Engineer: One residue stands out on this target: a loop lysine followed directly by a proline and a phenylalanine, with acidic side chains nearby. The protein is PhoP, the alkaline phosphatase synthesis transcriptional regulatory protein from Planctomycetota, possibly just one domain of it.
Target sequence: MEIKKILIAEDNPGLARVLAFKFKSCGYTPVSCADGQLAWDAFQADQFAAVVSDQEMPNMTGVELCQHVRSVNPDIPLFLVTGRQLELANTDAVASLDLSQIFAKPFSPGNVVKAVEAAIVKCGASA
The binder is a 64-residue minibinder.
Starting binder sequence: SPEYAKLSPEKRRAALRFERFARERRLGSPEAERDFVEFLTDLFKVFSPEEAYRLASEVLDRYA

This is the structural model for those sequences.
Amino acid sequence: MEIKKILIAEDNPGLARVLAFKFKSCGYTPVSCADGQLAWDAFQADQFAAVVSDQEMPNMTGVELCQHVRSVNPDIPLFLVTGRQLELANTDAVASLDLSQIFAKPFSPGNVVKAVEAAIVKCGASA
Amino acid sequence: SPEYAKLSPEKRRAALRFERFARERRLGSPEAERDFVEFLTDLFKVFSPEEAYRLASEVLDRYA
């Protein structure tokens, strides 16, 4: 069974729409949530191939969302997007999450989709 | 840029403003994210939604 849903947690509606457009144009089904709590609710209600989350969100940060996801799914590819990549990458919280990649802003939507595709393939091959 | 030469003046202005914003690589601060929303909104005033998203994605792919 091939899961095509990508969970996008991003409170900037312009960025969310650009990411969703790019994933959709590449054959995925994007599901966009404007904050981390909404994203966590959506994750629990459906099956996803990957999670792409902004770090800087109201109510629940991207790291907090990823911690919730890892509590129930150790293998799903997880991605963060942040304006503070180097500072975030050096935290203990991030080290424990087994993130596939952290992207700095600004980012190429095409490069994000390529990284997500590669991680989904690697995850399936390793399973 | 040659790809914008056939656009109406209003569409060309909006596209060039967004391209300049992307080249400056400021996205990641609160001020820059507000500007991104403003410039993206300007694209929607003159482009269809699909055209606006395609243009924004292509520009970010090129300069980010």
What should a reader know before the first mutation?

Analyst: That lysine is the target's Lys105, with Pro106 and Phe107 after it. Every structure and every outcome here is computed from models of the two proteins together; none is a measurement. The starting binder is the first template, and its model gives no trustworthy placement on the target, so its contacts can't be read.

Engineer: Round one is Asp61Asn, in the binder's third helix. Does the Asp61Asn variant hold on to the target more tightly?

Analyst: What Asp61 touches is unknown, since the template has no reliable pose. Seemingly not; the predicted grip loosens, by a plain margin, and the template stays as it is. Asn61 has no dependable pose either. The mutation removes a negative charge at nearly constant size, but no contacts are available to say why that matters.

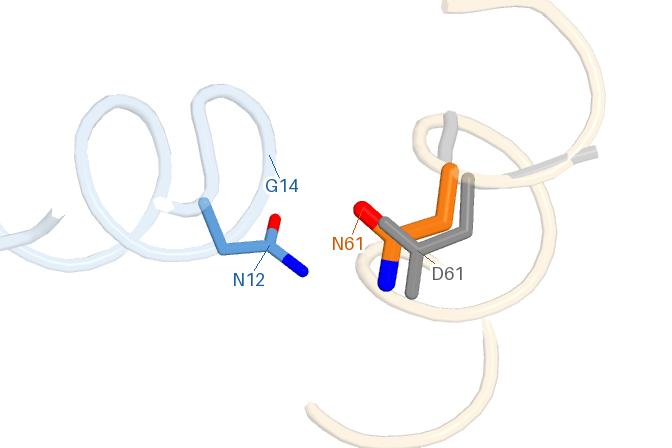
Asp61Asn, with the old binder laid onto the new pose, the old side chain in gray, the new one in orange and the target's Asn12 and Gly14 in blue. The close-ups each come from a single predicted structure, whose polar contacts are dashed; the text follows the consensus of the predictions, so the two can differ.

Engineer: Now Tyr53Glu, also in helix 3. Any binding penalty from Tyr53Glu?

Analyst: Tyr53's contacts are equally unreadable beforehand. No penalty is predicted; it's a bonus, and a large one. Tyr53Glu enters the template. The complex now has a confident pose, in which Glu53 lies against the target's Arg17, Val18 and Phe21 and forms a salt bridge with Arg17. The likely reason is charge: an acid suits a spot beside an arginine.

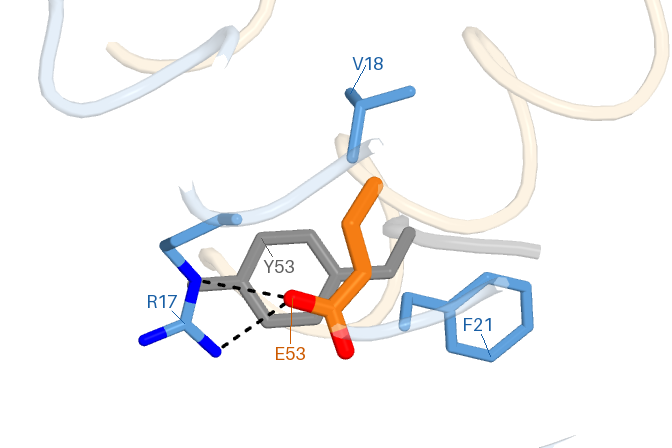
Tyr53Glu beside the target's Arg17, Val18 and Phe21.

Engineer: Leu60Ile is next, further along helix 3. If you can, please tell me: with the Leu60Ile variant, does the binder become less sticky toward the target?

Analyst: In the template, Leu60 rests against the target's Pro109. Yes, it is predicted to be much less sticky, so Leu60 stays. The variant's model finds no reliable placement, which leaves no new contacts to compare. Isoleucine is as greasy as leucine and the same size, so the difference presumably lies in its shape, which branches closer to the backbone.

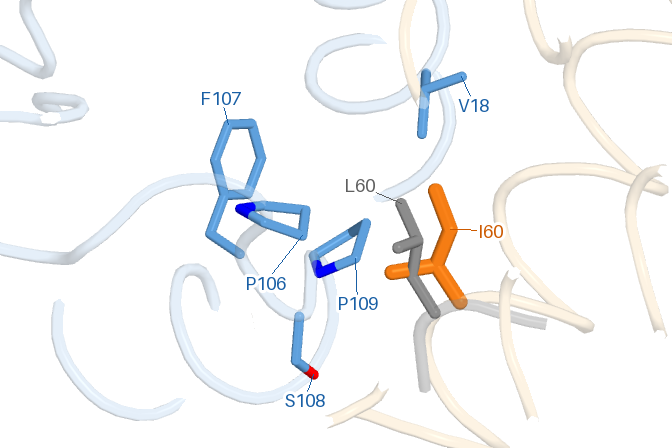
Leu60Ile near the target's Val18, Pro106, Phe107, Ser108 and Pro109.

Engineer: This round carries two mutations, Leu27Pro and Ser29Thr, both in the loop between helices 1 and 2. Predict the outcome of the pair on complex formation with the target.

Analyst: Leu27 sits against the target's Pro106, while Ser29 only grazes Gly83. Complex formation is predicted to be favoured, by a plain margin, and both mutations join the template. Pro27 keeps the Pro106 contact and Thr29 still just grazes Gly83. The changes are around them: the binder's Arg25 now reaches Pro106, and Gly28 forms a backbone-to-backbone hydrogen bond with Lys105, while Ala64 at the binder's end loses Phe107. Proline may stiffen the loop, but the two mutations arrive together, so neither can be credited alone.

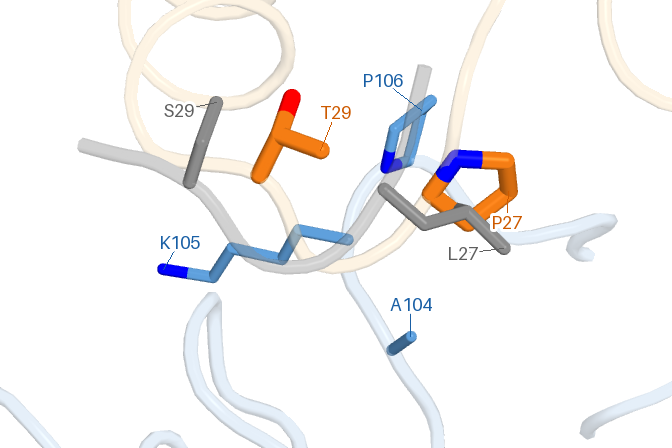
Leu27Pro and Ser29Thr near the target's Ala104, Lys105 and Pro106.

Engineer: Staying in that loop, the mutation is Arg25Pro. Does the Arg25Pro variant hold on to the target more tightly?

Analyst: Arg25 lies along the target's Pro106. Seemingly not; the predicted grip stays similar, and the template keeps Arg25. Pro25 hardly reaches Pro106, but the binder's Ala64 regains Phe107. One contact weakens as another appears, which may be why the balance barely moves.

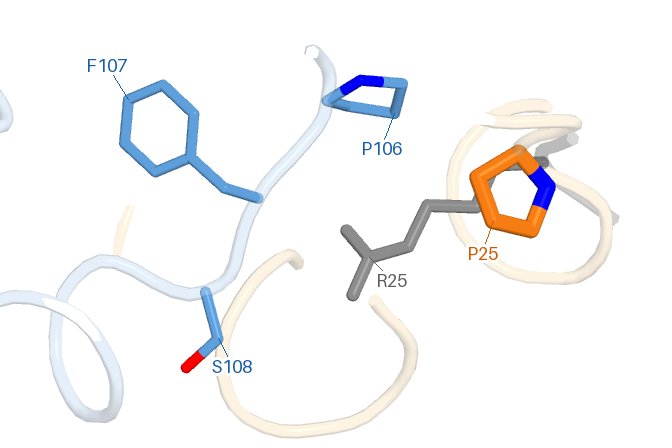
Arg25Pro near the target's Pro106, Phe107 and Ser108.

Engineer: Another double: Phe21Tyr in helix 1 and Pro49Leu in helix 3, both in the binder. Any binding penalty from the two together?

Analyst: The binder's Phe21 sits on the target's Pro106, and Pro49 sits on Arg17. Yes, a large penalty is predicted, and neither mutation is kept. The variant has no confident pose, so its contacts can't explain the drop. Tyrosine adds a polar hydroxyl and leucine swaps a rigid side chain for a flexible one, but nothing here shows which change does the harm.

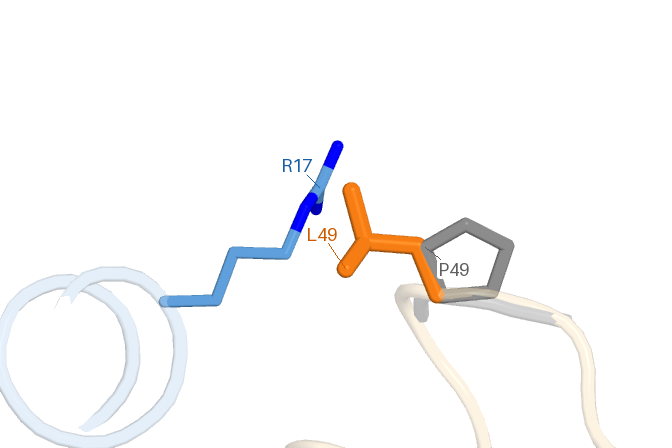
Pro49Leu, with the variant laid onto the earlier design's pose, near the target's Arg17.

Engineer: Back to position 61, now in a template with a readable pose. The mutation is Asp61Glu. If you can, please tell me: does the binder become less sticky toward the target?

Analyst: Asp61 turns out to be busy. It forms a salt bridge with the target's Lys22, a hydrogen bond to Ser108, and another from its side chain to the backbone of Gly110. With glutamate there, yes, the binder is predicted to be far less sticky, and Asp61 remains. Glu61 keeps the salt bridge and the Gly110 hydrogen bond and presses on Gly110, but loses Ser108. The charge is unchanged, so the extra length is the likely problem.

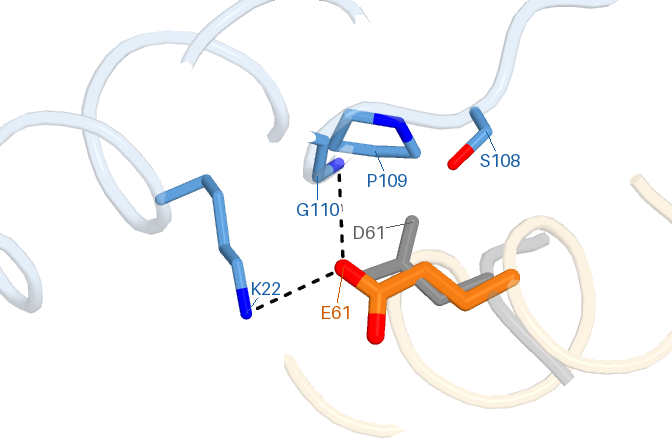
Asp61Glu near the target's Lys22, Ser108, Pro109 and Gly110.

Engineer: Arg54Met, in helix 3. Predict its outcome on complex formation with the target.

Analyst: Arg54 lies against the target's Phe21. The mutation is predicted to leave complex formation essentially unaffected, so the template keeps Arg54. Met54 covers Phe21 too. Elsewhere, the binder's Pro27 gains Ala104, Phe44 gains Val18 and Ala64 gains Phe107, while Arg25 lets go of Pro106. Arginine and methionine both have long side chains that can lie along an aromatic ring, which may be why either serves.

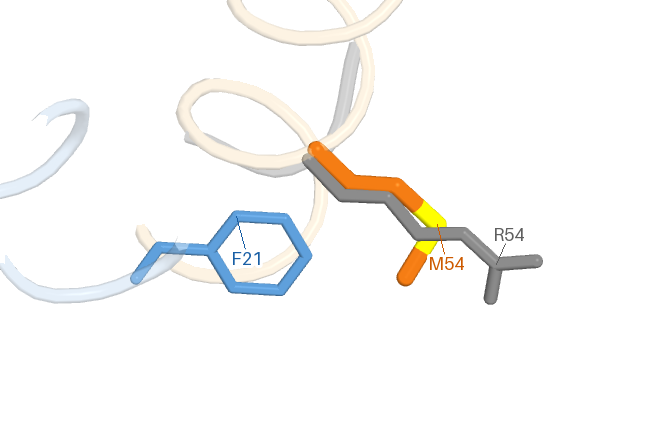
Arg54Met near the target's Phe21.

Engineer: Position 53 again, this time Glu53His. Does the Glu53His variant hold on to the target more tightly?

Analyst: Glu53 touches Arg17, Val18 and Phe21 of the target, with its salt bridge to Arg17. Seemingly not; the predicted grip loosens greatly, and Glu53 stays. His53 still meets Val18 and Phe21 but loses Arg17 altogether, and the binder's Ser57 loses its contact with Phe21. Histidine brings no negative charge to pair with the arginine, which probably accounts for much of the drop.

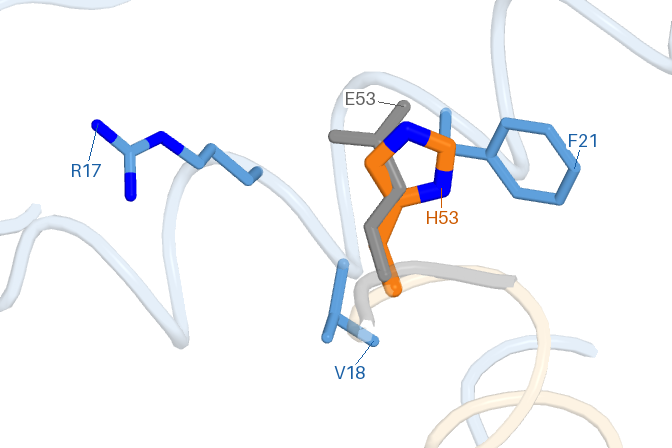
Glu53His near the target's Arg17, Val18 and Phe21.

Engineer: Asp61Ala cuts that side chain back to almost nothing. Any binding penalty from it?

Analyst: The old residue has the three polar links already described, to Lys22, Ser108 and the backbone of Gly110. Yes, a heavy penalty is predicted, and the template is unchanged. No reliable pose emerges, so there are no new contacts to read. Alanine's side chain can form neither a salt bridge nor a hydrogen bond, a likely reason for the loss.

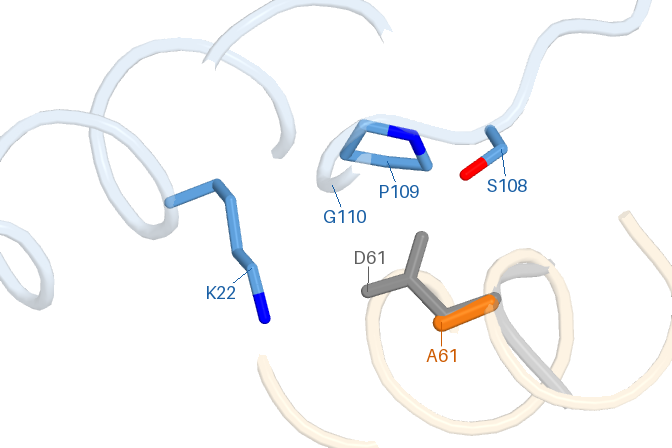
Asp61Ala, with the variant laid onto the earlier design's pose, near the target's Lys22, Ser108, Pro109 and Gly110.

Engineer: Position 25 returns with Arg25Ala. If you can, please tell me: with the Arg25Ala variant, does the binder become less sticky toward the target?

Analyst: Arg25 lies on the target's Pro106, as before. No, the binder is predicted to become stickier, by a plain margin, and Arg25Ala joins the template. Ala25 still touches Pro106, and the binder's Ala64 now meets both Pro106 and Phe107. A small side chain may leave room for Ala64 here. Pro25 also let Ala64 reach Phe107, but it nearly gave up its own hold on Pro106.

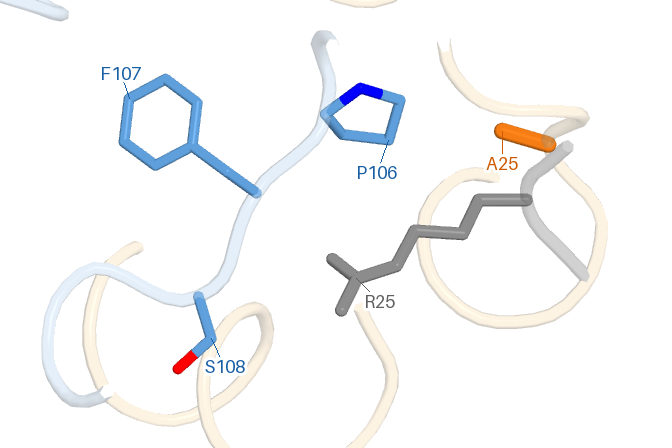
Arg25Ala near the target's Pro106, Phe107 and Ser108.

Engineer: Glu33Gln, in helix 2. Predict the outcome of Glu33Gln on complex formation with the target.

Analyst: Glu33 is in a mixed setting. It forms a salt bridge with the target's Lys105 and touches Gly83, yet it sits close to two target acids, Asp54 and Glu56. Complex formation is predicted to be about as favourable as before, and the template keeps Glu33. Gln33 holds Gly83 but loses Lys105. Losing the salt bridge may be offset by relief from the repulsion between like charges.

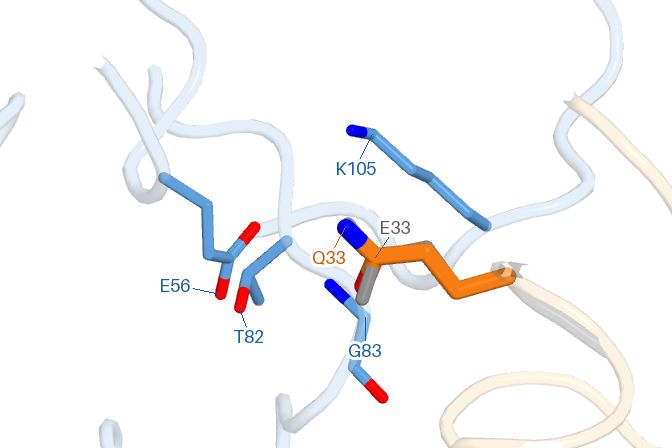
Glu33Gln near the target's Glu56, Thr82, Gly83 and Lys105.

Engineer: Two mutations at once: Phe36Met in helix 2 and Glu53Lys in helix 3. Does this variant hold on to the target more tightly?

Analyst: Phe36 fills a patch made by the target's Leu15, Lys105 and Pro106, and Glu53 has its place at Arg17, Val18 and Phe21. Seemingly not; the predicted grip loosens greatly, and both old residues stay. The model offers no dependable pose. Lysine would bring a positive charge towards Arg17, an obvious suspect, but Phe36Met comes with it, so the blame can't be divided.

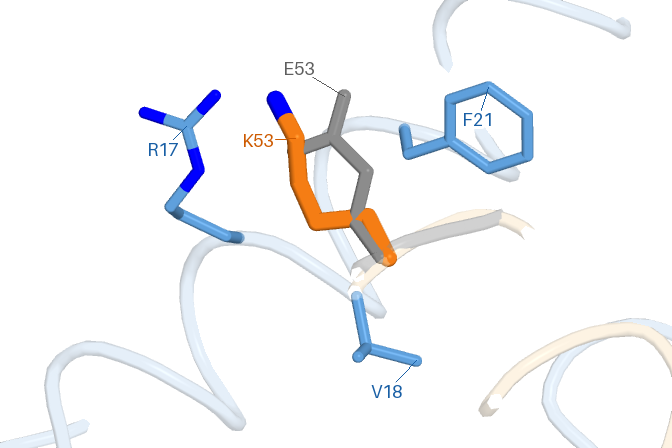
Glu53Lys, with the variant laid onto the earlier design's pose, near the target's Arg17, Val18 and Phe21.

Engineer: Asp61Ser keeps a small polar group at position 61. Any binding penalty from Asp61Ser?

Analyst: The aspartate's links are still those to Lys22, Ser108 and Gly110. Yes, a large penalty is predicted, so Asp61 stays. Ser61 keeps only the hydrogen bond to the Gly110 backbone. Other binder residues lose contacts too: Glu53 with Val18, and Ala64 with Pro106 and Phe107. Serine has no charge to offer Lys22, which is probably part of the cost.

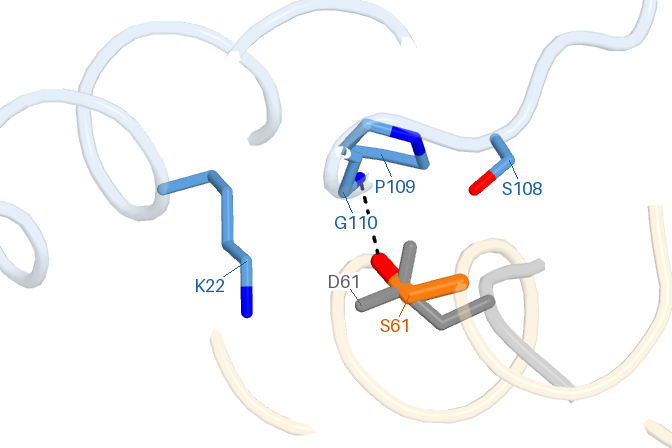
Asp61Ser near the target's Lys22, Ser108, Pro109 and Gly110.

Engineer: Ala32Tyr puts a large ring near the start of helix 2. If you can, please tell me: does the binder become less sticky toward the target?

Analyst: Ala32 merely skims the target's Lys105 and Pro106. Yes, the variant is predicted to be far less sticky, and Ala32 is retained. Tyr32 itself makes fuller contact with both residues. However, the binder's Pro27 loses Pro106, and Gly28 loses its backbone hydrogen bond with Lys105. The likely reason is bulk: the ring seems to gain its contacts at the neighbouring loop's expense.

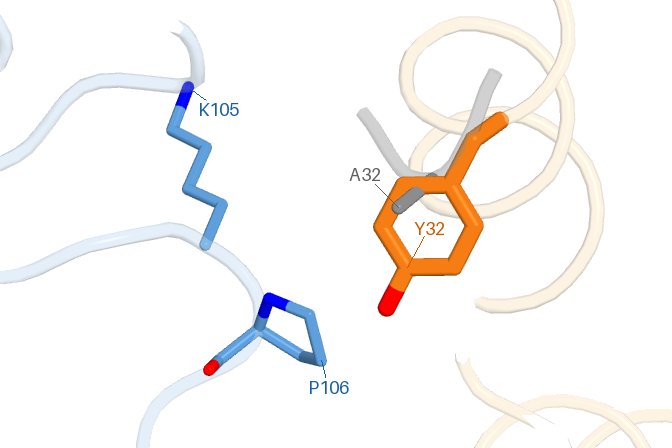
Ala32Tyr near the target's Lys105 and Pro106.

Engineer: Asp61Trp, then. Predict the outcome of Asp61Trp on complex formation with the target.

Analyst: Asp61 brings the same salt bridge and two hydrogen bonds as before. Complex formation is predicted to be strongly disfavoured, and the template doesn't change. There is no trustworthy pose for Trp61, so its contacts are unknown. Tryptophan is far larger and carries no charge for Lys22, a poor match on both counts.

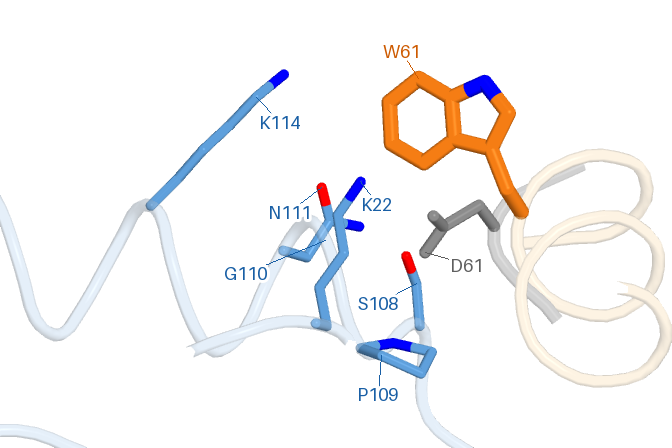
Asp61Trp near the target's Lys22, Ser108, Pro109, Gly110, Asn111 and Lys114.

Engineer: Phe36Trp trades one aromatic residue for a larger one. Does the Phe36Trp variant hold on to the target more tightly?

Analyst: Phe36 covers Leu15, Lys105 and Pro106 of the target. Seemingly not; the predicted grip loosens by a plain margin, and Phe36 stays. Trp36 keeps all three contacts and adds Phe107, so the contacts don't explain the result. Tryptophan's extra size may fit less comfortably, but that is only a guess.

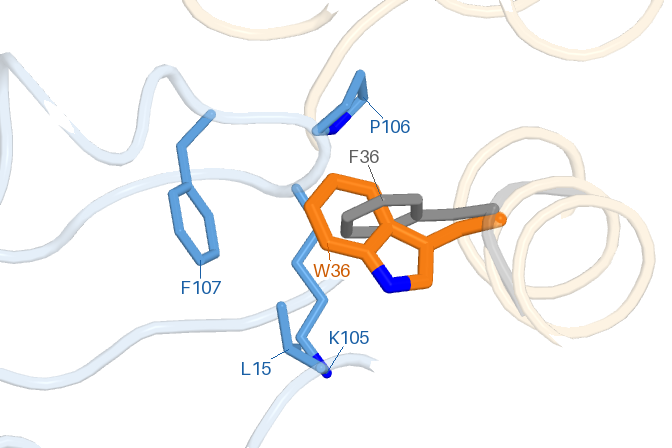
Phe36Trp near the target's Leu15, Lys105, Pro106 and Phe107.

Engineer: Which design stands as the overall best, then?

Analyst: The template after Arg25Ala. It carries Tyr53Glu, Leu27Pro, Ser29Thr and Arg25Ala, and is predicted to bind far better than the starting design, with a confident interface.
Best design sequence: SPEYAKLSPEKRRAALRFERFAREARPGTPEAERDFVEFLTDLFKVFSPEEAERLASEVLDRYA

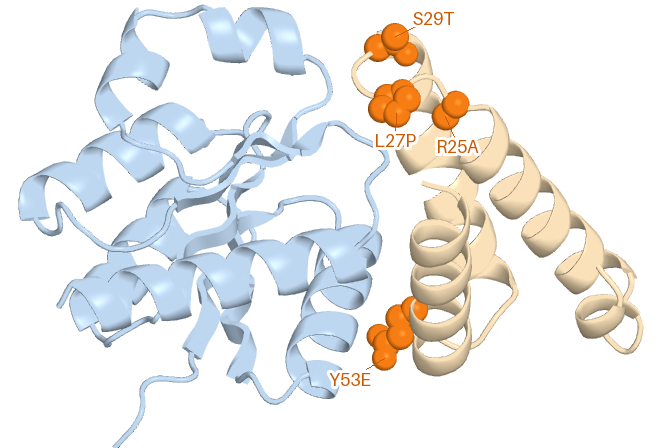
The whole complex, with the target in pale blue, the binder in pale orange and the side chains that differ from the start as orange spheres.

Engineer: What does this target want from a binder?

Analyst: The predictions favor two well-placed acids on helix 3. At position 61, aspartate serves Lys22, Ser108 and the Gly110 backbone together. Asparagine, glutamate, alanine, serine and tryptophan all rank below it, so both charge and length seem to matter. At position 53, glutamate suits Arg17. Histidine does much worse, and lysine fails in a pair that leaves its own share unclear.

Engineer: And around Lys105, Pro106 and Phe107?

Analyst: Compact, greasy side chains. Phenylalanine at 36 is favored over tryptophan, while methionine there is tested only alongside another mutation. Alanine at 25 is favored over arginine or proline, and alanine at 32 over tyrosine, whose bulk appears to disturb the loop. Proline at 27 and threonine at 29 help as a pair, with no way to separate them. Leucine at 60, against Pro109, is favored over isoleucine.

Engineer: Where is there freedom, and what remains open?

Analyst: Position 54 accepts arginine or methionine against the target's Phe21, and position 33 accepts glutamate or glutamine. The binder's Phe21 and Pro49 are safest left alone, though only a joint change speaks for them. Leu40, Phe44, Glu50 and Ser57 also line the modelled interface, but no mutation tests them. Above all, avoid losing the acids at 53 and 61, and don't assume that an added contact means better predicted binding: Tyr32 and Trp36 both gain contacts and still rank lower.